Designing a minibinder for an EthD family reductase

The target is an EthD family reductase from Chloroflexota, or possibly one domain of it.

Target sequence: MYKLVIIVPRQSVIHSLQEHWPKFLHLAERMPGLVRESHTRPHTYLYGMQRLELIQEFYFPDLPALEAALLSDVGQAAGSMLQEITGGRVTVLIAEHMEASLPIEATDAA

Starting binder, 67 residues: MSKYTVEELLKMARSFFKEVKKKGKPGLADKYEAEKLRDYARAHIASGNKNPELKEVVKLAEEVINQ

Here is the predicted structure of the unmutated complex.
């Protein structure tokens, strides 16, 4: 599985991001081939200097599907809106994604 | 500090919840908007507004966020 990863650094104009982010998501959710999405907001930093506002991810079954989504009219419009909303202060990357679910032990009565 | 008056907020919330119900499943855009509406409603409640519809907005918004 492949994913598009959007990393937005902490912004000095946070109210503008909050107001416009739903519009971006609504548009991006229409990308062809999109199978899953996730939204992550940092809570507590354990170490590191860079501060992030959010991490948004869009999942696709394979790299060709992701690339087709980026080239689509919807993907191009979403990319332009993202640049407007963030003032171009954003990192966007394509990543390989692997995940596994680990067994959850049954809870015994204590 | 809410950006919207209570009347403006309630109109926005009613329209939003109606549209989300038509979809059947909320996406992340819907969850993000629900968080915004919840936070505005909470700000009015914290400022002492007693309109019971504000608590209803919070409840419905949290139902969207958690699904």
């Amino acid at each position: 599985m492949y994913k598009l990863v959007i990393i937005v650094p902490r912004q000095s104009v946070i109210h503008s991001l909050q107001e416009h982010w739903p519009k971006f998501l609504h548009l991006a959710e229409r990308m062809p081939g999109l199978v899953r999405e996730s939204h992550t907001r940092p809570h507590t930093y354990l170490y590191g200097m860079q501060r992030l506002e959010l991490i948004q991810e869009f999942y696709f079954p394979d790299l060709p599907a992701l690339e087709a989504a980026l080239l689509s009219d919807v993907g191009q419009a979403a990319g332009s809106m993202l640049q407007e909303i963030t003032g171009g202060r954003v990192t966007v990357l394509i990543a390989e994604h692997m995940e596994a679910s680990l067994p959850i032990e049954a809870t015994d009565a204590a | 500090m809410s950006k919207y008056t209570v009347e403006e907020l309630l109109k926005m919330a009613r329209s939003f919840f109606k549209e989300v119900k038509k979809k059947g499943k909320p996406g992340l855009a819907d969850k993000y908007e629900a968080e915004k509406l919840r936070d505005y409603a909470r700000a009015h409640i914290a400022s002492g507004n007693k309109n019971p519809e504000l608590k209803e907005v919070v409840k419905l918004a949290e139902e969207v966020i958690n699904q």

The site on the target spans a helical face (Gln18, Glu19, Trp21, Pro22, Leu25, His26 and Glu29), strand residues Glu37, Ser38, His39 and Gln56, and Arg41 in a loop. The binder meets it mainly with its second helix. All structures and binding outcomes here are computed estimates, and none has been measured. Each mutant is made from, and compared with, the best design so far.

Can you tell me whether the A29K, Y32F mutant loses or gains affinity relative to the starting design?

Prediction: it loses affinity. In the binder's second helix, Ala29 rests against the target's Leu25 and His26, and its backbone hydrogen-bonds to the target's Glu29. Binder Tyr32 lies across Gln18, Trp21, Pro22, Leu25 and His39. The mutant has no reliable bound structure. Lysine may crowd alanine's space, but Tyr32 loses its hydroxyl at the same time.

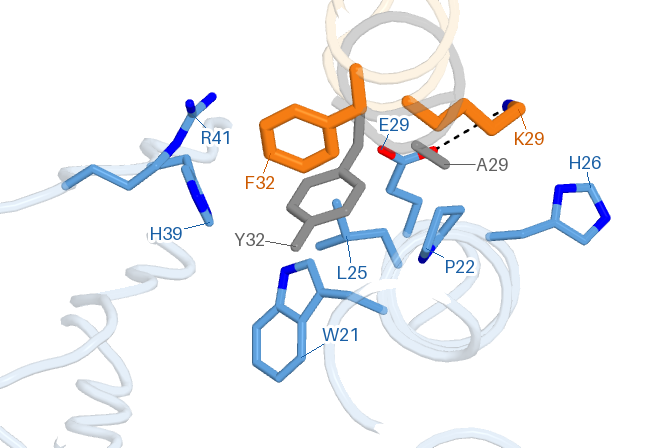
A29K and Y32F near target Pro22, Leu25, His26 and Glu29, with old side chains gray, new ones orange and target residues blue. Throughout, dashed lines are the polar contacts of just the one model drawn; the text follows the consensus of the predictions, so the two can differ.

How would you rate K3R with K36A for binding?

Prediction: neutral, most likely. Arginine at binder loop position 3 keeps the positive charge and the salt bridge to target Glu19. Lys36, in the second helix, only grazes Gln18 and Glu19, so alanine gives up little. Binder Glu33 gains a hydrogen bond to His26 without a net benefit, and the starting design stays.

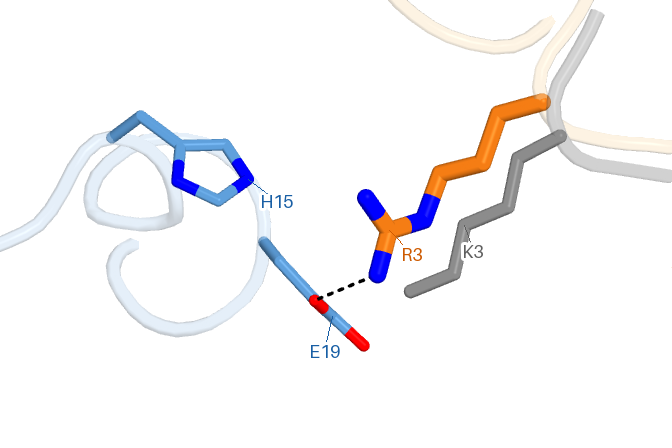
K3R beside target His15 and Glu19.

What is the likely effect of A29M with E33W?

Prediction: likely a loss in binding. Binder Ala29 sits against target Leu25 and His26, while Glu33, one turn along, just brushes Pro22. Both replacements add bulk, and the model no longer places the binder with confidence. This face may have little room to spare.

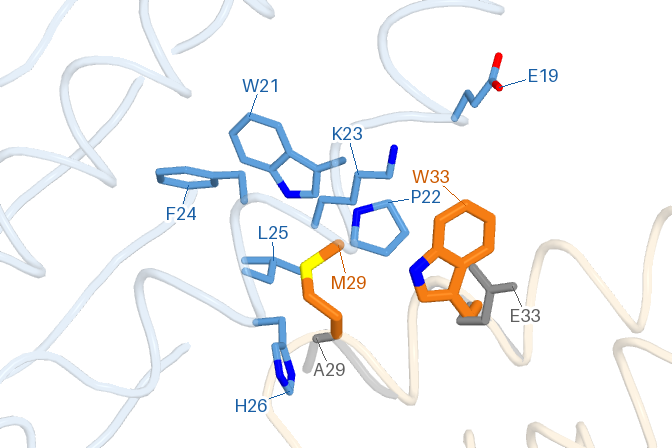
A29M and E33W laid onto the earlier design's pose, near target Pro22, Leu25 and His26.

Does the G27L mutant lose or gain affinity?

Prediction: it gains affinity. Gly27, in the loop before the binder's second helix, hardly reaches target Glu29 and Glu37. Leucine packs against Glu29, plausibly covering the nonpolar stem of that charged side chain. Elsewhere, binder Tyr4 gains a hydrogen bond to Glu19, and Lys36 settles against the same residue. G27L is carried forward.

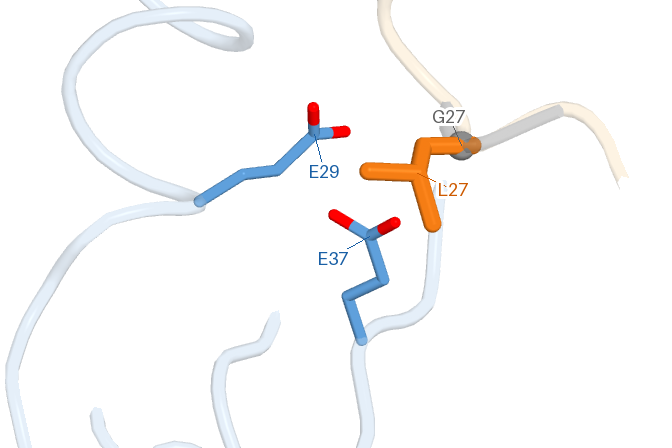
G27L beside target Glu29 and Glu37.

How would you rate L28F with E35D?

Prediction: very harmful, most likely. Leu28, in the binder's second helix, nestles against target Glu37, Ser38 and His39, with backbone hydrogen bonds to Glu29 and Glu37. Further along, binder Glu35 forms a salt bridge with Arg41. No dependable complex emerges for the mutant. A rigid ring may displace that backbone, or the shorter aspartate may fall short of Arg41.

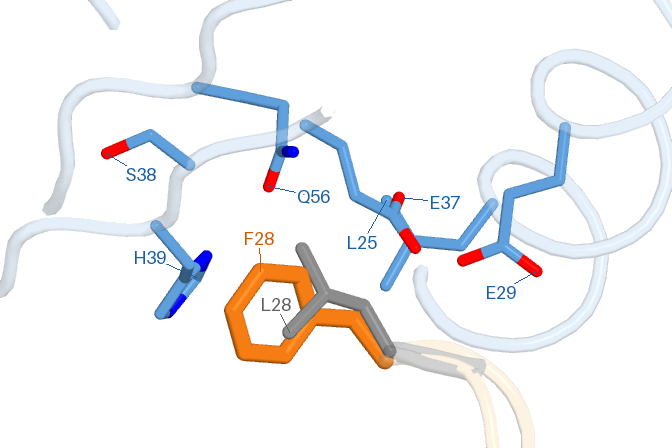
L28F among target Leu25, Glu37, Ser38 and His39.

What is the likely effect of L27N?

Prediction: likely a loss in binding. Asparagine is close to leucine in size but polar, and the binder's placement becomes uncertain. This single replacement suggests that nonpolar character matters where the loop lies against target Glu29.

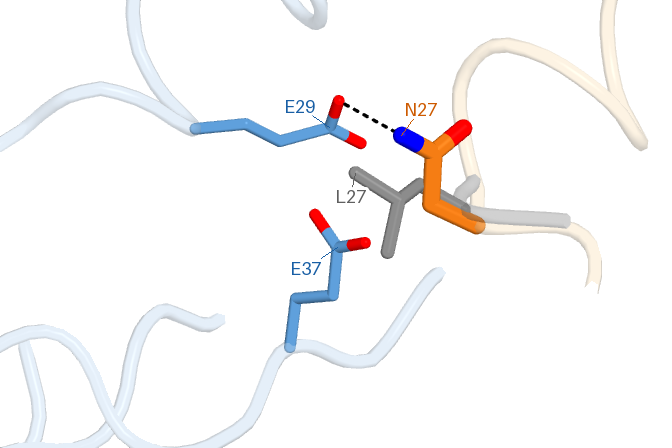
L27N beside target Glu29 and Glu37.

Would you expect the L27I, A29E mutant to lose or gain affinity?

Prediction: it loses a great deal of affinity, and its bound structure is unclear. Isoleucine keeps position 27 nonpolar but branches nearer the backbone, which could alter the fit against target Glu29. Glutamate at binder position 29 brings bulk toward Leu25 and His26, and a like charge near target Glu29. Either could contribute.

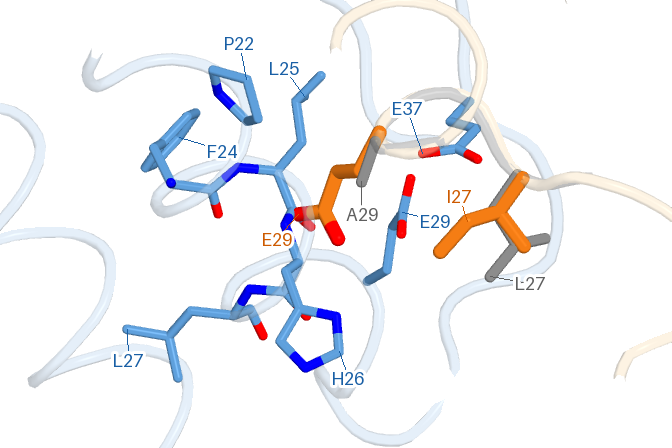
L27I and A29E laid onto the earlier design's pose, near target Leu25, His26, Glu29 and Glu37.

How would you rate K3P with A29S?

Prediction: beneficial, most likely. Binder Ser29 keeps alanine's packing on target Leu25 and His26 and its backbone hydrogen bond to Glu29, then adds another hydrogen bond to that glutamate. A small hydroxyl-bearing side chain seems to suit this spot. Pro3 gives up lysine's salt bridge and only skims Glu19, so that bridge appears dispensable. Neither replacement can be credited alone, and both are kept.

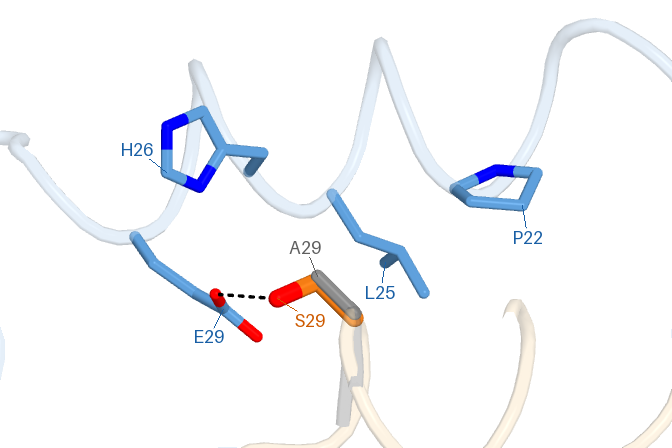
A29S beside target Pro22, Leu25, His26 and Glu29.

What is the likely effect of Y4F with E35H?

Prediction: likely a large loss in binding. Phenylalanine lacks the hydroxyl with which the binder's loop residue Tyr4 can hydrogen-bond to target Glu19. Histidine lacks the negative charge that pairs Glu35 with Arg41. With two polar links at stake together, the model finds no convincing arrangement.

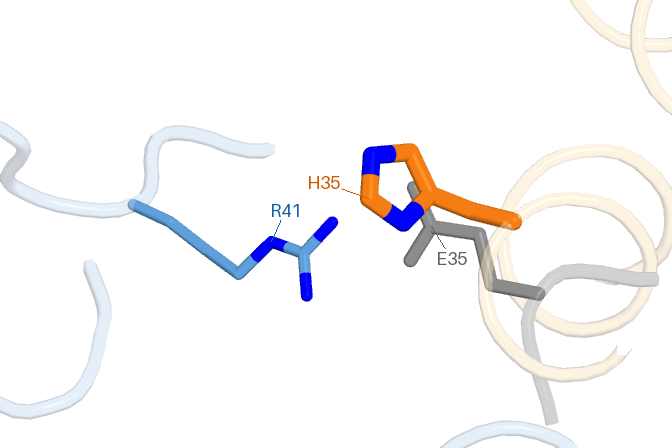
E35H beside target Arg41.

Can you tell me whether the L28V, E33M mutant loses or gains affinity?

Prediction: it loses affinity heavily, with no trustworthy complex. Valine is shorter than Leu28 and less comfortable in a helix, so it may fit poorly against target Glu37, Ser38 and His39. Methionine meanwhile replaces binder Glu33, which in the best design so far packs against Pro22. Their effects cannot be separated.

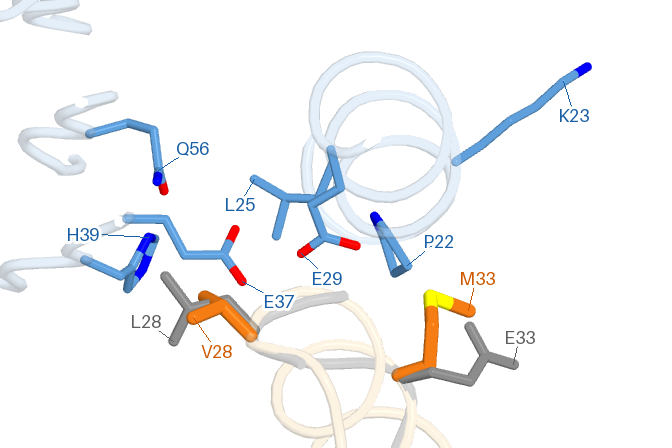
L28V and E33M laid onto the earlier design's pose, near target Pro22, Leu25, Glu37 and His39.

How would you rate E35Y with Y40F?

Prediction: harmful, most likely. Binder Tyr35 lies against target Arg41 and hydrogen-bonds to it, but the salt bridge is gone. Later in the same helix, Phe40 loses tyrosine's hydrogen bond to Glu19 and makes only glancing contact there and at Gln18. The new packing apparently fails to repay the polar interactions lost.

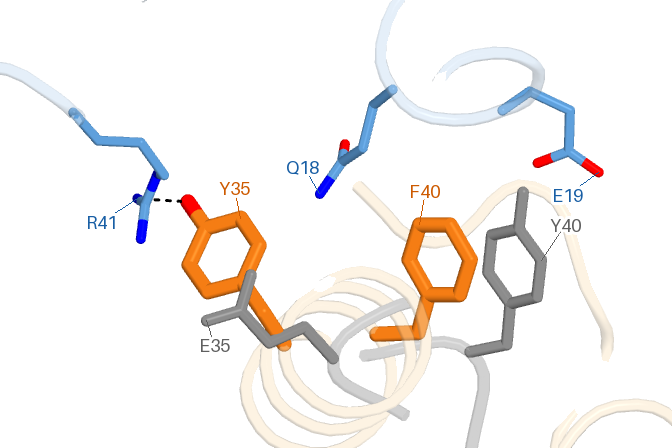
E35Y and Y40F with target Gln18, Glu19 and Arg41.

What is the likely effect of E33Y?

Prediction: likely a loss in binding. Binder Glu33 rests on target Pro22, whereas tyrosine finds no lasting contact. Binder Tyr4 and Tyr40 also lose their hydrogen bonds to Glu19, and Tyr32 comes away from Gln18. Aromatic rings often pack well on proline, but this one seems to unsettle the wider interface.

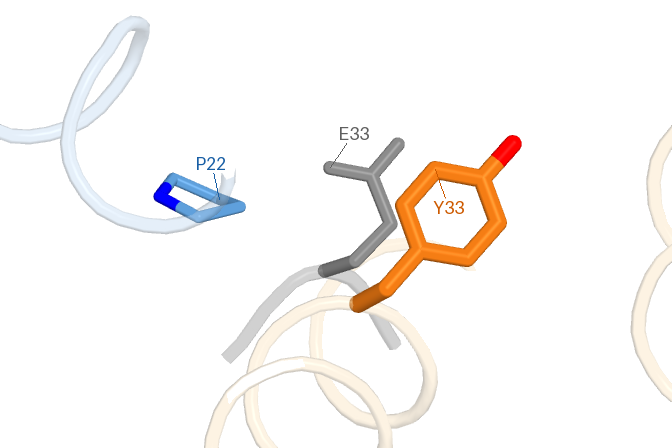
E33Y beside target Pro22.

Does the L28K, S29K mutant lose or gain affinity?

Prediction: it loses much of its affinity. Two lysines might seem a match for the target's Glu29 and Glu37, yet no credible bound structure results. Binder Leu28 and Ser29 reach those glutamates through short-range hydrogen bonds while packing on the surrounding strand and helix. Long, charged side chains probably cannot preserve so close a fit.

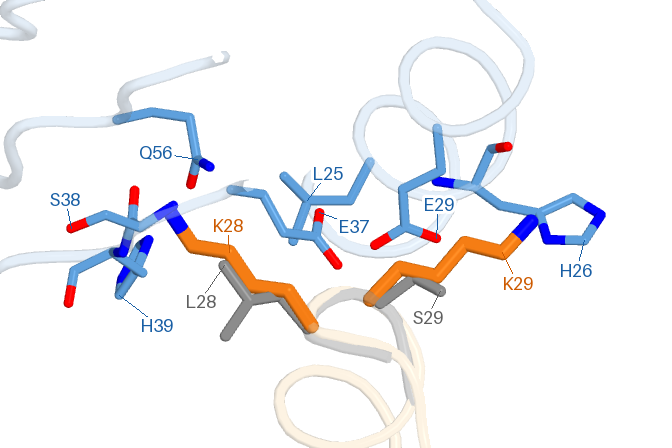
L28K and S29K laid onto the earlier design's pose, near target Leu25, His26, Glu29, Glu37 and His39.

How would you rate Y4M with L27M?

Prediction: harmful, most likely. Binder Met27 still packs against target Glu29, as leucine does. Met4, however, loses the hydrogen bond to Glu19 and holds no stable contact, and binder Tyr40 loses its bond to Glu19 too. The contacts point toward position 4, though methionine at 27 could share the cost.

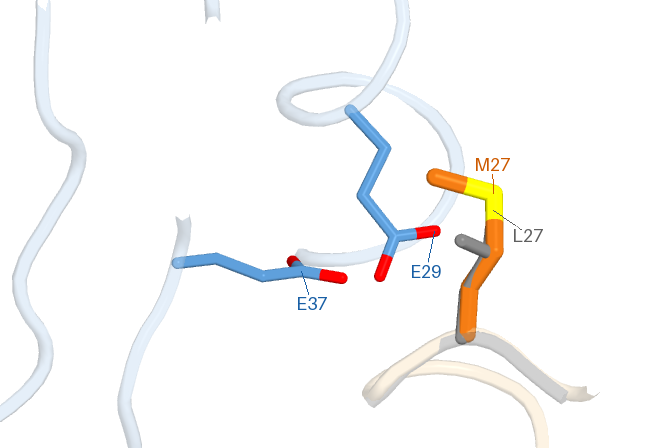
L27M beside target Glu29 and Glu37.

What is the likely effect of E35I?

Prediction: likely a loss in binding. Isoleucine packs against target Arg41 but cannot form a salt bridge, and the binder's Arg38 now sits close to that like charge. Glu35 may therefore both attract Arg41 and offset the positive charge nearby.

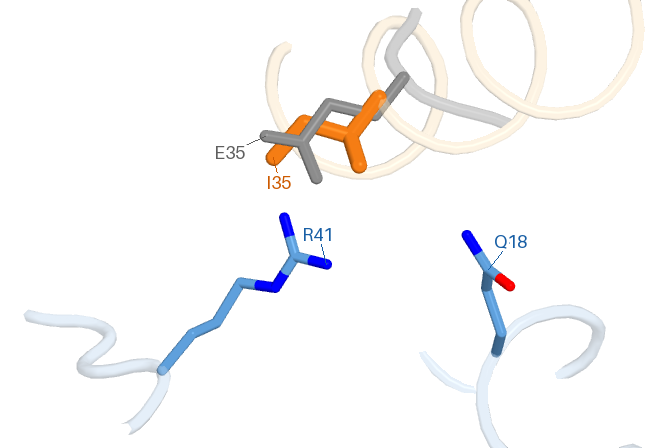
E35I with target Gln18 and Arg41.

Would you expect the L27W, L28Y mutant to lose or gain affinity?

Prediction: it loses affinity sharply, and the binder's position is unresolved. Two large rings replace the leucines that lie against target Glu29 and the Glu37 to His39 strand. They may be too bulky to let the backbone of binder residue 28 reach its hydrogen-bond partners.

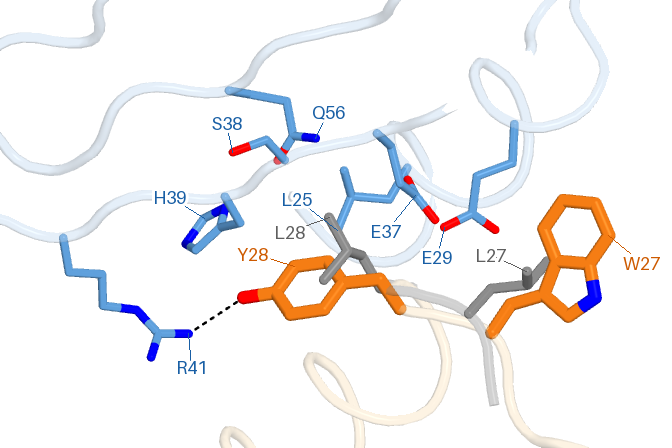
L27W and L28Y laid onto the earlier design's pose, near target Glu29, Glu37, Ser38 and His39.

How would you rate K23A with Y32A?

Prediction: strongly beneficial, most likely. Position 23, in the binder's first helix, has no persistent target contact before or after. Tyr32 touches target Gln18, Trp21, Pro22, Leu25 and His39, whereas Ala32 keeps only Pro22. These contacts do not explain the gain. A smaller residue might let the helix seat better, or Ala23 might help the binder's own fold, but neither replacement is tried alone. Both are kept.

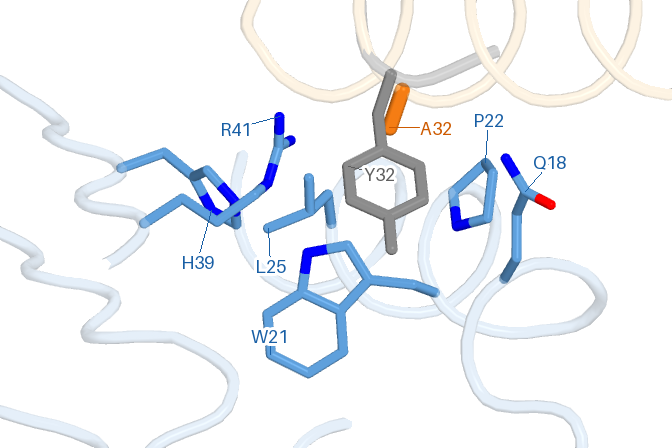
Y32A among target Gln18, Trp21, Pro22, Leu25 and His39.

This last mutant is the best design overall. It carries K3P, K23A, G27L, A29S and Y32A, has a confidently modelled interface, and is predicted to bind far better than the starting design.

Final binder: MSPYTVEELLKMARSFFKEVKKAGKPLLSDKAEAEKLRDYARAHIASGNKNPELKEVVKLAEEVINQ

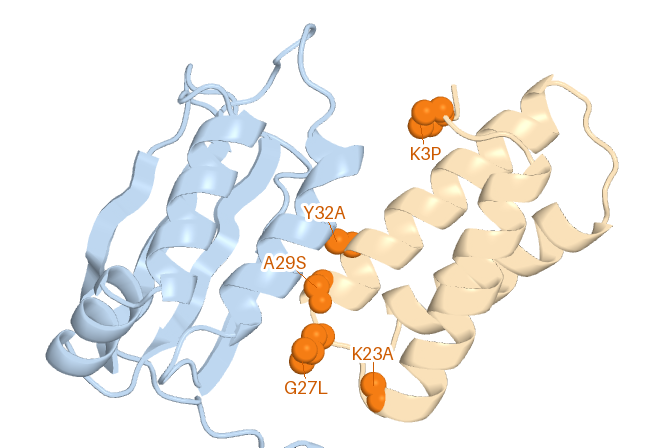
The whole final complex, with the target pale blue, the binder pale orange and side chains that differ from the start as orange spheres.

So what does this target want from a binder? The predictions favor a close fit at binder positions 27 to 29. Leu27 gives nonpolar cover to target Glu29. Leu28 lies on the strand from Glu37 to His39, with its backbone bonded to both glutamates. A small residue at 29, serine in the best design, fits against Leu25 and His26 and hydrogen-bonds to Glu29.

Further along, the predictions favor glutamate at binder position 35 to pair with Arg41, and Ala32 and Glu33 against Pro22. Tyrosines at 4 and 40 supply hydrogen bonds to target Glu19. The final model also has binder Lys36 packed against Gln18 and Glu19, and Asp39 hydrogen-bonded to Gln18.

The predictions argue most directly against asparagine at 27, tyrosine at 33 and trading the charge at 35 for nonpolar packing. They also disfavor replacing Leu28, putting long side chains at 29 and removing the tyrosine hydroxyls at 4 and 40, although that evidence comes only from paired replacements.